# Antibody contacts on a bacterial antidote protein: a residue-level account

## The starting interface

The target was a putative addiction module antidote protein from Tessaracoccus sp. MC1627, a sequence that may be one domain of the whole protein.

Target sequence: MTTKKTEKSTPFDAADYLDGIDDVPSYLEIALEESAEDPTAVPRALGVIARSQNMSELARRVGMSRDGLYKALSDQGNPTWSTVLKVTNALGLRFTLHAA

The binder was an antibody Fv with a heavy chain (HC) and a light chain (LC), each numbered sequentially from its first residue.

Starting design, both chains: VH: QVQLVQSGAEVKKPGASVKVSCKASGYISKLGFSSWVRQAPGQGIEWMGWIFPFNGITNYAQKVQGRVTMTTDRSTSTAYMDLRSLRSDDTAVYYCARTPEPGEPDTGSEYDKIVWGQGTTVTVSS VL: DVVMTQSPLSLPVTLGQPASISCRSSQSLLHSDGNNYLNWFQQRPGQSPRRLIYKASNRDSGVPDRFSGSGSGTDFTLKISRVEAEDVGFYYCMQDTQLPVTFGGGTKVEIK

Predicted structure:
């Protein structure tokens, strides 16, 4: 039986429950799998990951304001491919492609 | 529209356990949260807890802490709620719900909607 | 625990007329991020709950615009601008600003 930490604050933001960088690749991989069904899945997942790390530092590294990055990685955002690549690189992630 | 289908009604004696299942009938995000509430006959709604299926982190209401275990099976899109040491005041309709993310339900998109199960009646009587 | 108090407990209304339901919390629902995490749910007879309003004033997808939420801090209101026959049932407020999640006692809306 897994018991979670009772000190987690509200609201219920998934960002509060990612255990550092170890959860990041797994979370993003699931979002990628879901992107065929939900085109907002990857931007939203990057937003969760960004909030779980350091949003201000990530924004600085990708050349955006904190508010700009937050909005781009929201469910209402439509980030450019360049933004997605800059964010994933800043998080230490890389995309790989495989033939179907 | 996606629905959550819960297991059937249960009649139990005090001291027994019940395990209610909650299976998605179609695609539902594996990144959302699974929540459980209950409603005693003629009463309002009581939150029991939730589980973050991604990594298994849970939070339970104090009233059921120590007696409840919530789990998920992401490969079958099924959530489970196991309530032990049943008492007569556990008699209720138990509902599961899935949400996209706690604290971030602000779009109204299909993947941001709360999806509810149909309810499972658990009756605890001697 | 945050106690959620609804009024009235029973609300008979005339079709086509407005209805208003109040919810008061024992503690402020204003989170440090500036949002009030107050939700409104509808439960029609024999059905599971359905969320109508989240973050105090935002309608969920598919919720008719005759439903509106307002308020902040500790006092919140759900309004139905023109009650329709399908609006009969129970309405609950719920807070998830802090754990444990708590619900109001409910308001029964019925056509008189």
């Amino acid at each position: 039986m897994t018991t979670k930490k009772t000190e987690k604050s509200t609201p219920f933001d998934a960002a509060d429950y990612l255990d550092g960088i170890d959860d990041v690749p797994s979370y993003l991989e699931i979002a990628l799998e879901e992107s065929a069904e939900d085109p907002t899945a990857v931007p939203r997942a990057l937003g969760v990951i960004a909030r779980s790390q350091n949003m201000s530092e990530l924004a600085r590294r990708v050349g955006m304001s904190r508010d700009g990055l937050y909005k781009a990685l929201s469910d209402q955002g439509n980030p450019t491919w360049s933004t997605v690549l800059k964010v994933t690189n800043a998080l230490g992630l890389r995309f790989t492609l495989h033939a179907a | 529209q996606v629905q959550l289908v819960q297991s059937g009604a249960e009649v139990k004696k005090p001291g027994a356990s019940v395990k209610v299942s909650c299976k998605a009938s179609g695609y539902i995000s594996k990144l959302g949260f699974s929540s459980w509430v209950r409603q005693a006959p003629g009463q309002g709604i009581e939150w029991m807890g939730w589980i973050f299926p991604f990594n298994g982190i849970t939070n339970y209401a104090q009233k059921v802490q120590g007696r409840v275990t919530m789990t998920t099976d992401r490969s079958t899109s099924t959530a489970y709620m196991d309530l032990r040491s049943l008492r007569s005041d556990d008699t209720a309709v138990y509902y599961c719900a899935r949400t996209p993310e706690p604290g971030e339900p602000d779009t109204g998109s299909e993947y941001d909607k709360i999806v509810w199960g149909q309810g499972t009646t658990v009756t605890v009587s001697s | 625990d945050v106690v959620m108090t609804q009024s009235p407990l029973s609300l008979p209304v005339t079709l086509g007329q407005p209805a208003s339901i109040s919810c008061r919390s024992s503690q402020s629902l204003l989170h440090s991020d500036g949002n009030n995490y107050l939700n409104w749910f509808q439960q029609r007879p024999g059905q599971s709950p359905r969320r109508l309003i989240y973050k105090a004033s935002n309608r969920d997808s598919g919720v008719p615009d005759r439903f509106s939420g307002s308020g902040s801090g500790t006092d919140f209101t759900l309004k139905i601008s023109r009650v329709e026959a399908e609006d009969v049932g129970f309405y609950y407020c719920m807070q998830d600003t802090q754990l444990p999640v708590t619900f109001g006692g409910g308001t029964k809306v019925e056509i008189k």

Every structure and every ranking described here was computed; nothing was measured at the bench.

In the starting model, the heavy chain covered most of the site. In CDR-H1, HC Tyr27 and HC Ser29 hydrogen-bonded to target Glu34, while HC Phe33 lay against target Ala14 and Tyr17. In CDR-H2, HC Phe52 and HC Phe54 packed among target Tyr17, Tyr27 and Ile30, and HC Asn55 hydrogen-bonded to target Asp23. CDR-H3 ran past target Phe12 towards target Asp75, where HC Asp106 and HC Asp112 placed like charges nearby. The light chain touched the target's N-terminal loop, mainly Thr10 and Phe12.

## The N-terminal loop and the floor of CDR-H1

The first variant combined HC glycine 108 to tyrosine, LC aspartate 33 to asparagine and LC threonine 97 to leucine. It scored level with the current lead, which was still the starting design. HC Tyr108, in CDR-H3, gained a hydrogen bond from its backbone to target Gln76. LC residue 33 had no steady contact before or after, and LC residue 97 only grazed the loop, near Thr10 and Pro11 as threonine and near Pro11 as leucine. These peripheral changes probably left the main contacts largely undisturbed.

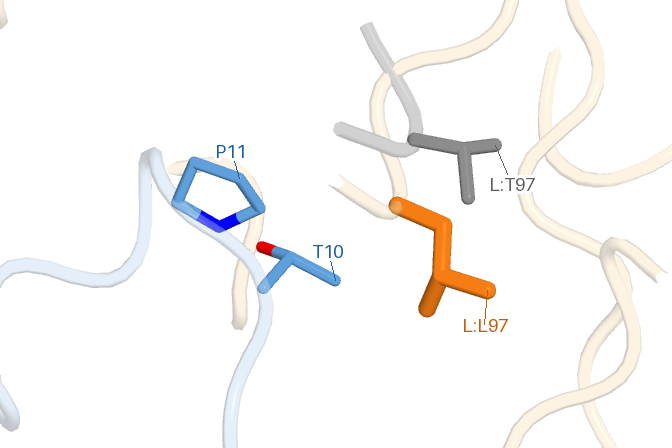
Close-up of LC threonine 97 to leucine, with the old side chain gray, the new one orange, and target Thr10 and Pro11 blue. In every panel, a dashed line is a polar contact in that particular model; only those that persist from model to model count as bonds in the text.

The next variant carried HC phenylalanine 33 to isoleucine, LC histidine 31 to leucine and LC aspartate 96 to methionine. By the score it was neither superior nor inferior to the current lead. HC Phe33 had packed on target Ala14 and Tyr17; the smaller Ile33 packed on target Phe12 instead. LC residue 31 moved its contact from target Thr10 to Ser9, and LC residue 96 stayed on Phe12. One hydrophobic contact seems to have stood in for another at HC position 33, although three edits were judged together.

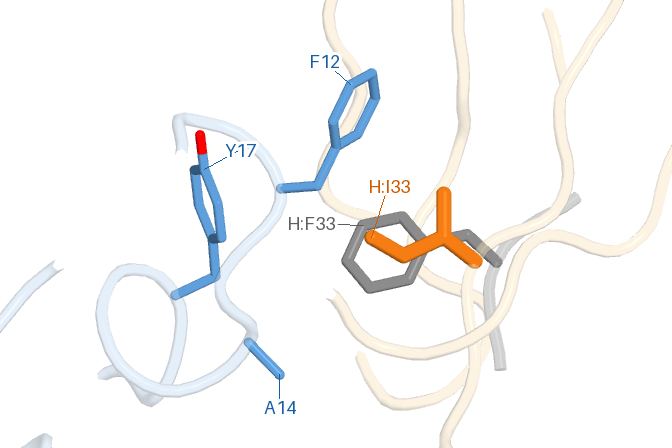
Close-up of HC phenylalanine 33 to isoleucine, with target Phe12, Ala14 and Tyr17.

## The CDR-H2 hydrophobic patch

HC phenylalanine 54 to leucine was then combined with LC tyrosine 37 to phenylalanine and LC aspartate 96 to serine. The variant ranked about equal to the current lead. HC Phe54 had packed on target Leu18, Asp23, Ser26, Tyr27 and Ile30; Leu54 kept Asp23, Ser26 and Tyr27. LC residue 37 had no steady contact in either form, and LC Ser96 only brushed target Phe12, where Asp96 had packed. The whole pose shifted, and HC Asn59 gained a hydrogen bond to target Tyr17 while several aromatic contacts were lost. Such gains may have offset the losses.

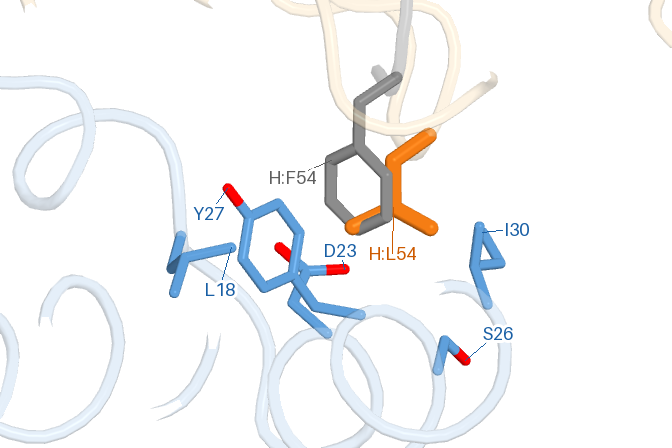
Close-up of HC phenylalanine 54 to leucine, with target Leu18, Asp23, Ser26, Tyr27 and Ile30.

HC phenylalanine 54 to valine, tested alone, was predicted to be tolerated, with no clear change in rank. Val54 kept its packing on target Tyr27 and Ile30 but lost Leu18, Asp23 and Ser26, while neighbouring HC Asn55 now packed on Asp23. The retained greasy contacts plausibly sufficed, so the full width of the phenylalanine ring did not appear essential.

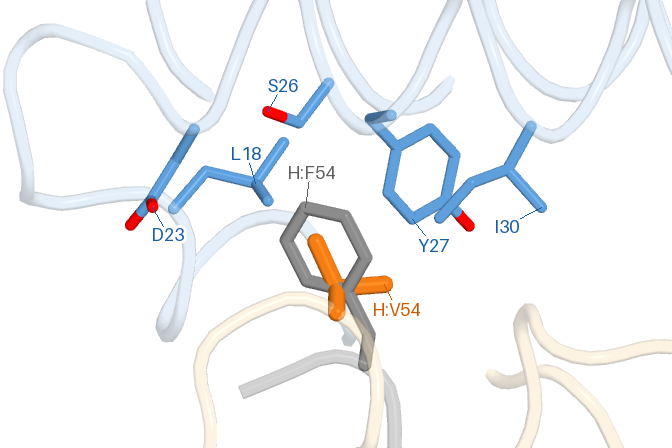
Close-up of HC phenylalanine 54 to valine, with target Leu18, Asp23, Ser26, Tyr27 and Ile30.

HC phenylalanine 33 to tryptophan and HC phenylalanine 52 to asparagine were introduced together. This variant scored far below the current lead, and the model found no reliable placement for it. In the lead, HC Phe33 packed on target Ala14 and Tyr17, and HC Phe52 on Ala14, Tyr17 and Tyr27. Asparagine is polar and smaller, so it would be expected to serve this hydrophobic surface poorly; the larger tryptophan may also have fitted badly. The two effects cannot be separated.

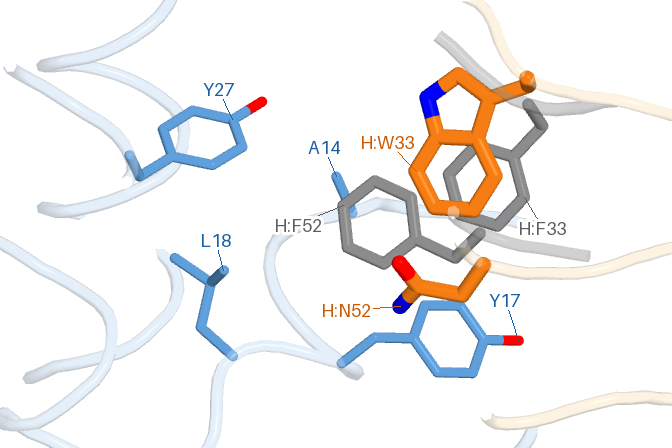
Close-up of HC phenylalanine 33 to tryptophan and HC phenylalanine 52 to asparagine, laid onto the earlier design's pose, with target Ala14, Tyr17, Leu18 and Tyr27.

## Around target Phe12

LC aspartate 33 to asparagine and LC threonine 97 to leucine returned without the HC edit that had accompanied them before. Again the score stayed level with the current lead. LC residue 33 remained clear of the target, and LC Leu97 made only a glancing contact with Pro11. Neither position appeared to carry much of the predicted interface.

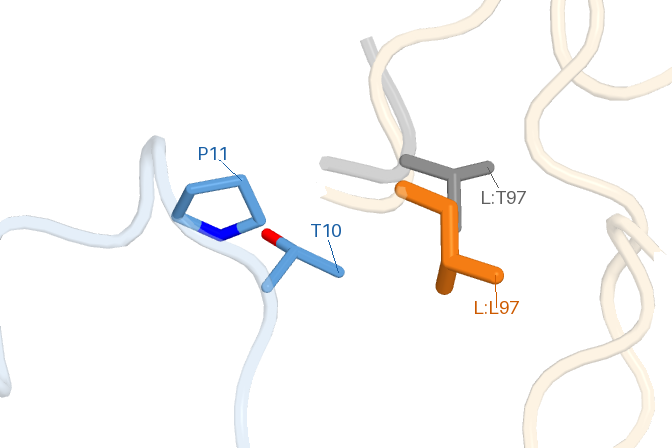
Close-up of LC threonine 97 to leucine, with target Thr10 and Pro11.

A single edit in CDR-H3, HC proline 102 to tyrosine, ranked better than the current lead and replaced it. Both residues packed on target Phe12, but tyrosine offered an aromatic ring in place of proline's small one. Elsewhere, HC Tyr27 added a hydrogen bond to target Asp38, and the backbones of HC Leu31 and HC Glu101 gained hydrogen bonds to target Tyr27 and Ala14. The improvement probably reflected this wider set of contacts as well as the new ring.

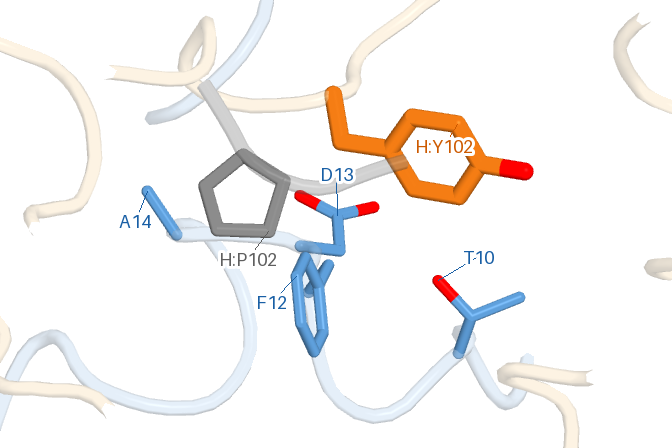
Close-up of HC proline 102 to tyrosine, with target Thr10, Phe12, Asp13 and Ala14.

From this new lead, HC tyrosine 27 to glycine was paired with LC aspartate 96 to leucine. The modelled interaction became weaker, and the lead was kept. HC Tyr27 had hydrogen-bonded to target Glu34 and Asp38 and packed on both and on Glu37; Gly27, lacking a side chain, made no steady contact. LC Leu96 slipped from Phe12 to a faint touch on Thr10 and Pro11, and HC Tyr102 also left Phe12. Loss of the tyrosine is a likely contributor, but the pair was not separated.

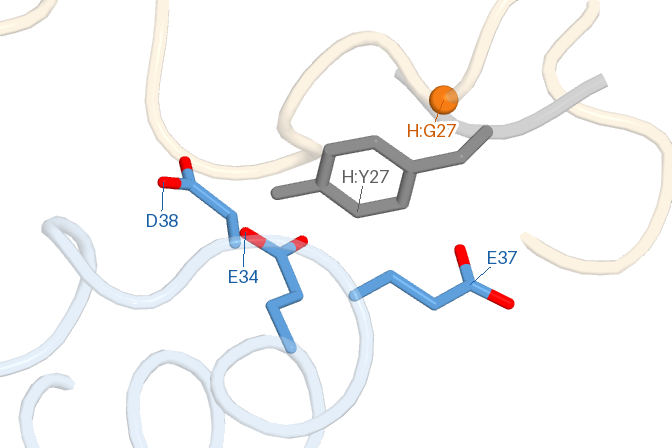
Close-up of HC tyrosine 27 to glycine, with target Glu34, Glu37 and Asp38.

LC leucine 99 to tryptophan, in CDR-L3, was tried alone and matched the current lead by the score. Leu99 had packed on target Pro11; the larger Trp99 reached Phe12 as well. HC Tyr102 meanwhile left Phe12, packed on target Arg51 and hydrogen-bonded to Tyr70. The exchange of contacts was plausibly close to neutral overall.

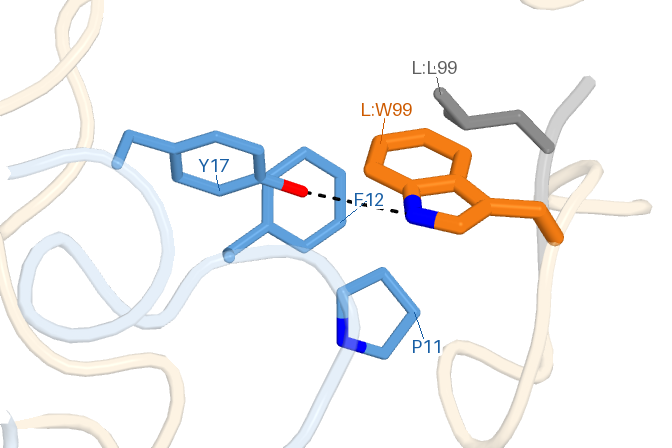
Close-up of LC leucine 99 to tryptophan, with target Pro11, Phe12 and Tyr17.

HC phenylalanine 54 to tryptophan, HC isoleucine 57 to tyrosine and HC glycine 108 to arginine formed the next variant, which was predicted to be strongly damaging. Trp54 kept most of the old packing, losing Ser26, and Tyr57 stayed on target Tyr17 while adding a hydrogen bond to Asp19. Arg108 barely met Gln76. HC Asn55, however, lost its hydrogen bond to Asp23. The listed contacts do not account for so large a drop, and no single edit can be blamed.

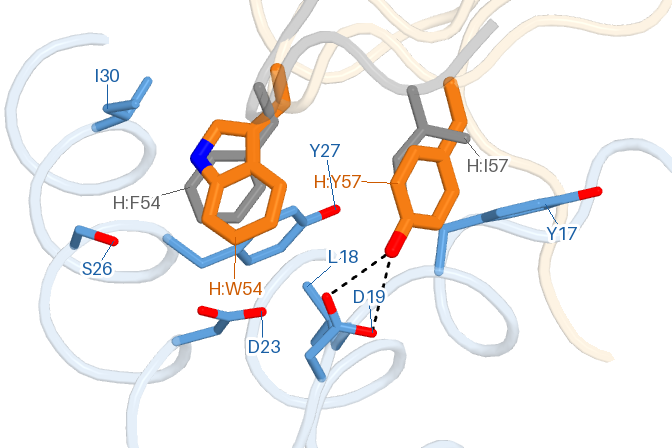
Close-up of HC phenylalanine 54 to tryptophan and HC isoleucine 57 to tyrosine, with target Tyr17, Leu18, Asp19, Asp23, Ser26, Tyr27 and Ile30.

HC tyrosine 102 to phenylalanine and LC leucine 99 to phenylalanine together left the rank essentially unchanged. HC Phe102 packed on target Asp13 where Tyr102 had packed on Phe12, and LC Phe99 stayed on Pro11. An aromatic ring without the hydroxyl thus seemed acceptable at HC position 102, at least in this pairing.

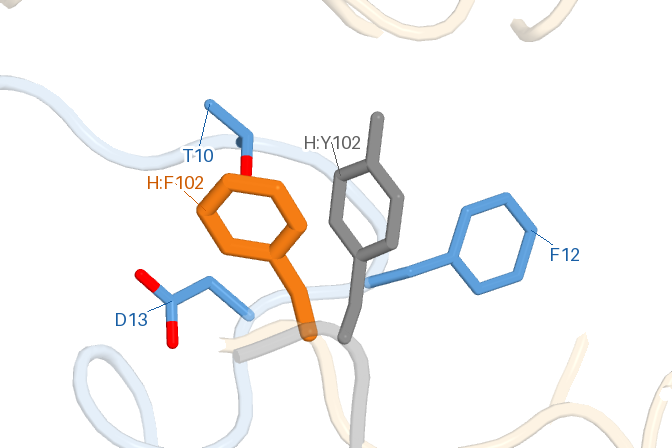
Close-up of HC tyrosine 102 to phenylalanine, with target Thr10, Phe12 and Asp13.

## CDR-H3 beside target Asp75

HC aspartate 112 to histidine was combined with LC leucine 99 to tryptophan. The variant scored above the current lead and took its place. HC Asp112 had set a negative charge close to target Asp75; His112 removed it and packed on Asp75 and Arg44. LC Trp99 again packed on Pro11 and Phe12. Because that tryptophan alone had been neutral against the same lead, the gain probably came from the histidine, or from the two acting together.

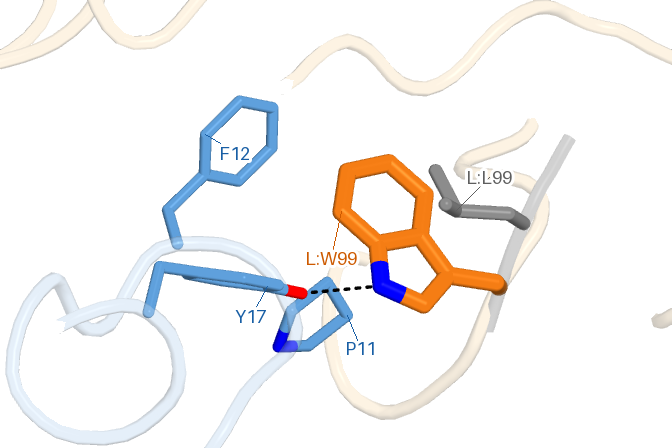
Close-up of LC leucine 99 to tryptophan, with target Pro11, Phe12 and Tyr17.

HC proline 53 to leucine, HC threonine 99 to isoleucine and HC glycine 103 to isoleucine came next. Together they were predicted to be advantageous, and this variant became the current lead. Leu53, like Pro53, had no steady contact. Ile99 packed on target Phe12, which Thr99 had barely met, and Ile103 formed a backbone hydrogen bond to Thr10. The pose shifted, bringing HC Lys113 into a salt bridge with Asp75. Added hydrophobic contact and paired opposite charges may both have helped; the share of each edit is unknown.

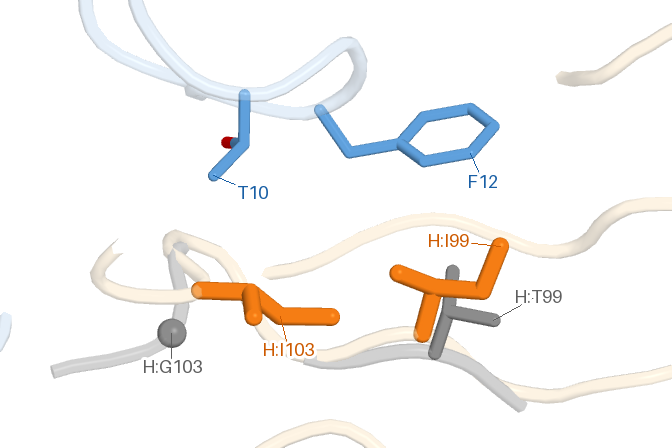
Close-up of HC glycine 103 to isoleucine and HC threonine 99 to isoleucine, with target Thr10 and Phe12.

## CDR-H1 against the acidic helix

HC serine 29 to glycine and HC isoleucine 57 to leucine gave a variant that ranked worse, so the lead stood. HC Ser29 had hydrogen-bonded to target Glu34 and Arg44; Gly29 only skimmed Glu34. Leu57 kept the packing on Tyr17, while HC Leu31 lost Ala41 and Ala45. The missing serine hydrogen bonds offer a plausible reason, though the edits were not tested apart.

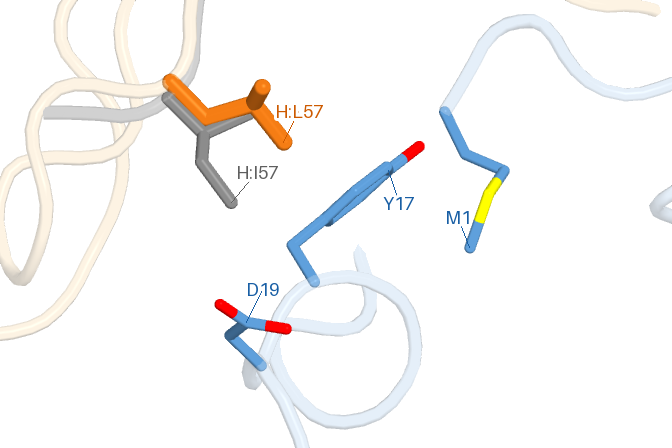
Close-up of HC isoleucine 57 to leucine, with target Met1, Tyr17 and Asp19.

HC tyrosine 27 to arginine was joined by LC serine 32 to proline. It was inferior by the score and was not carried forward. Tyr27's hydrogen bonds to target Glu34 and Asp38 disappeared, and Arg27 hardly touched Glu37 despite its opposite charge. LC Pro32 gained packing on Lys8, but the pose shifted and HC Ser29 lost its bond to Arg44. Positive charge alone apparently did not replace the tyrosine's contacts, with the caveat that the proline was also present.

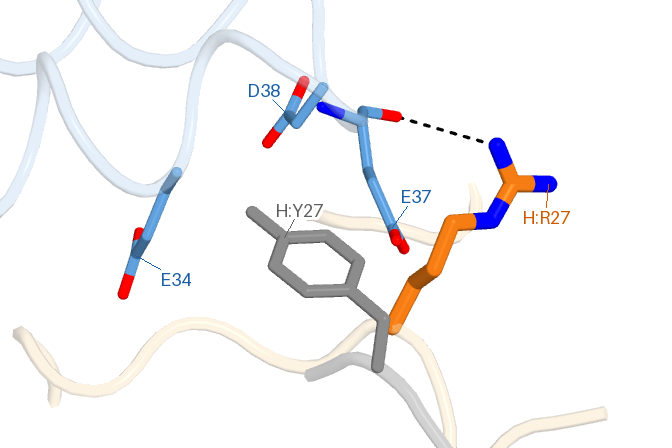
Close-up of HC tyrosine 27 to arginine, with target Glu34, Glu37 and Asp38.

The overall best was therefore the variant that had added HC Leu53, Ile99 and Ile103 to the earlier HC Tyr102, HC His112 and LC Trp99. It scored far above the starting design.

Final design, both chains: VH: QVQLVQSGAEVKKPGASVKVSCKASGYISKLGFSSWVRQAPGQGIEWMGWIFLFNGITNYAQKVQGRVTMTTDRSTSTAYMDLRSLRSDDTAVYYCARIPEYIEPDTGSEYHKIVWGQGTTVTVSS VL: DVVMTQSPLSLPVTLGQPASISCRSSQSLLHSDGNNYLNWFQQRPGQSPRRLIYKASNRDSGVPDRFSGSGSGTDFTLKISRVEAEDVGFYYCMQDTQWPVTFGGGTKVEIK

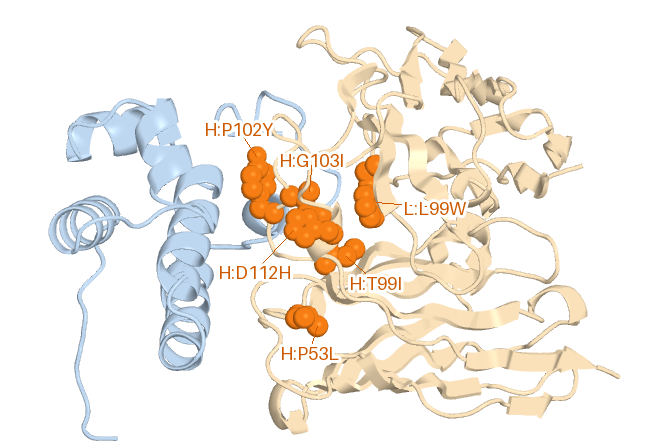
The whole final complex, with the target pale blue, the binder pale orange, and side chains that differ from the start shown as orange spheres.

## What this target wants from a binder

The predictions favored a heavy-chain-led interface. At HC position 27, they favored tyrosine, which both packed and hydrogen-bonded beside Glu34, Glu37 and Asp38; glycine and arginine each appeared in weaker variants, always with a second edit. Serine at HC position 29 was favored for its hydrogen bonds, with similar doubt.

The patch around Tyr17, Tyr27 and Ile30 suited hydrophobic side chains. HC position 54 accepted phenylalanine, valine and, in combination, leucine; tryptophan occurred only in a strongly damaging triple. HC position 33 accepted isoleucine in combination, whereas tryptophan there, joined with asparagine at HC position 52, was best avoided.

Near Phe12, an aromatic residue at HC position 102 was favored, and isoleucines at HC positions 99 and 103 belonged to a favorable set. The LC edge was more permissive: leucine, tryptophan and, in combination, phenylalanine at position 99 scored alike. Beside Asp75, the predictions leaned towards avoiding extra negative charge, with histidine at HC position 112 and a lysine within reach.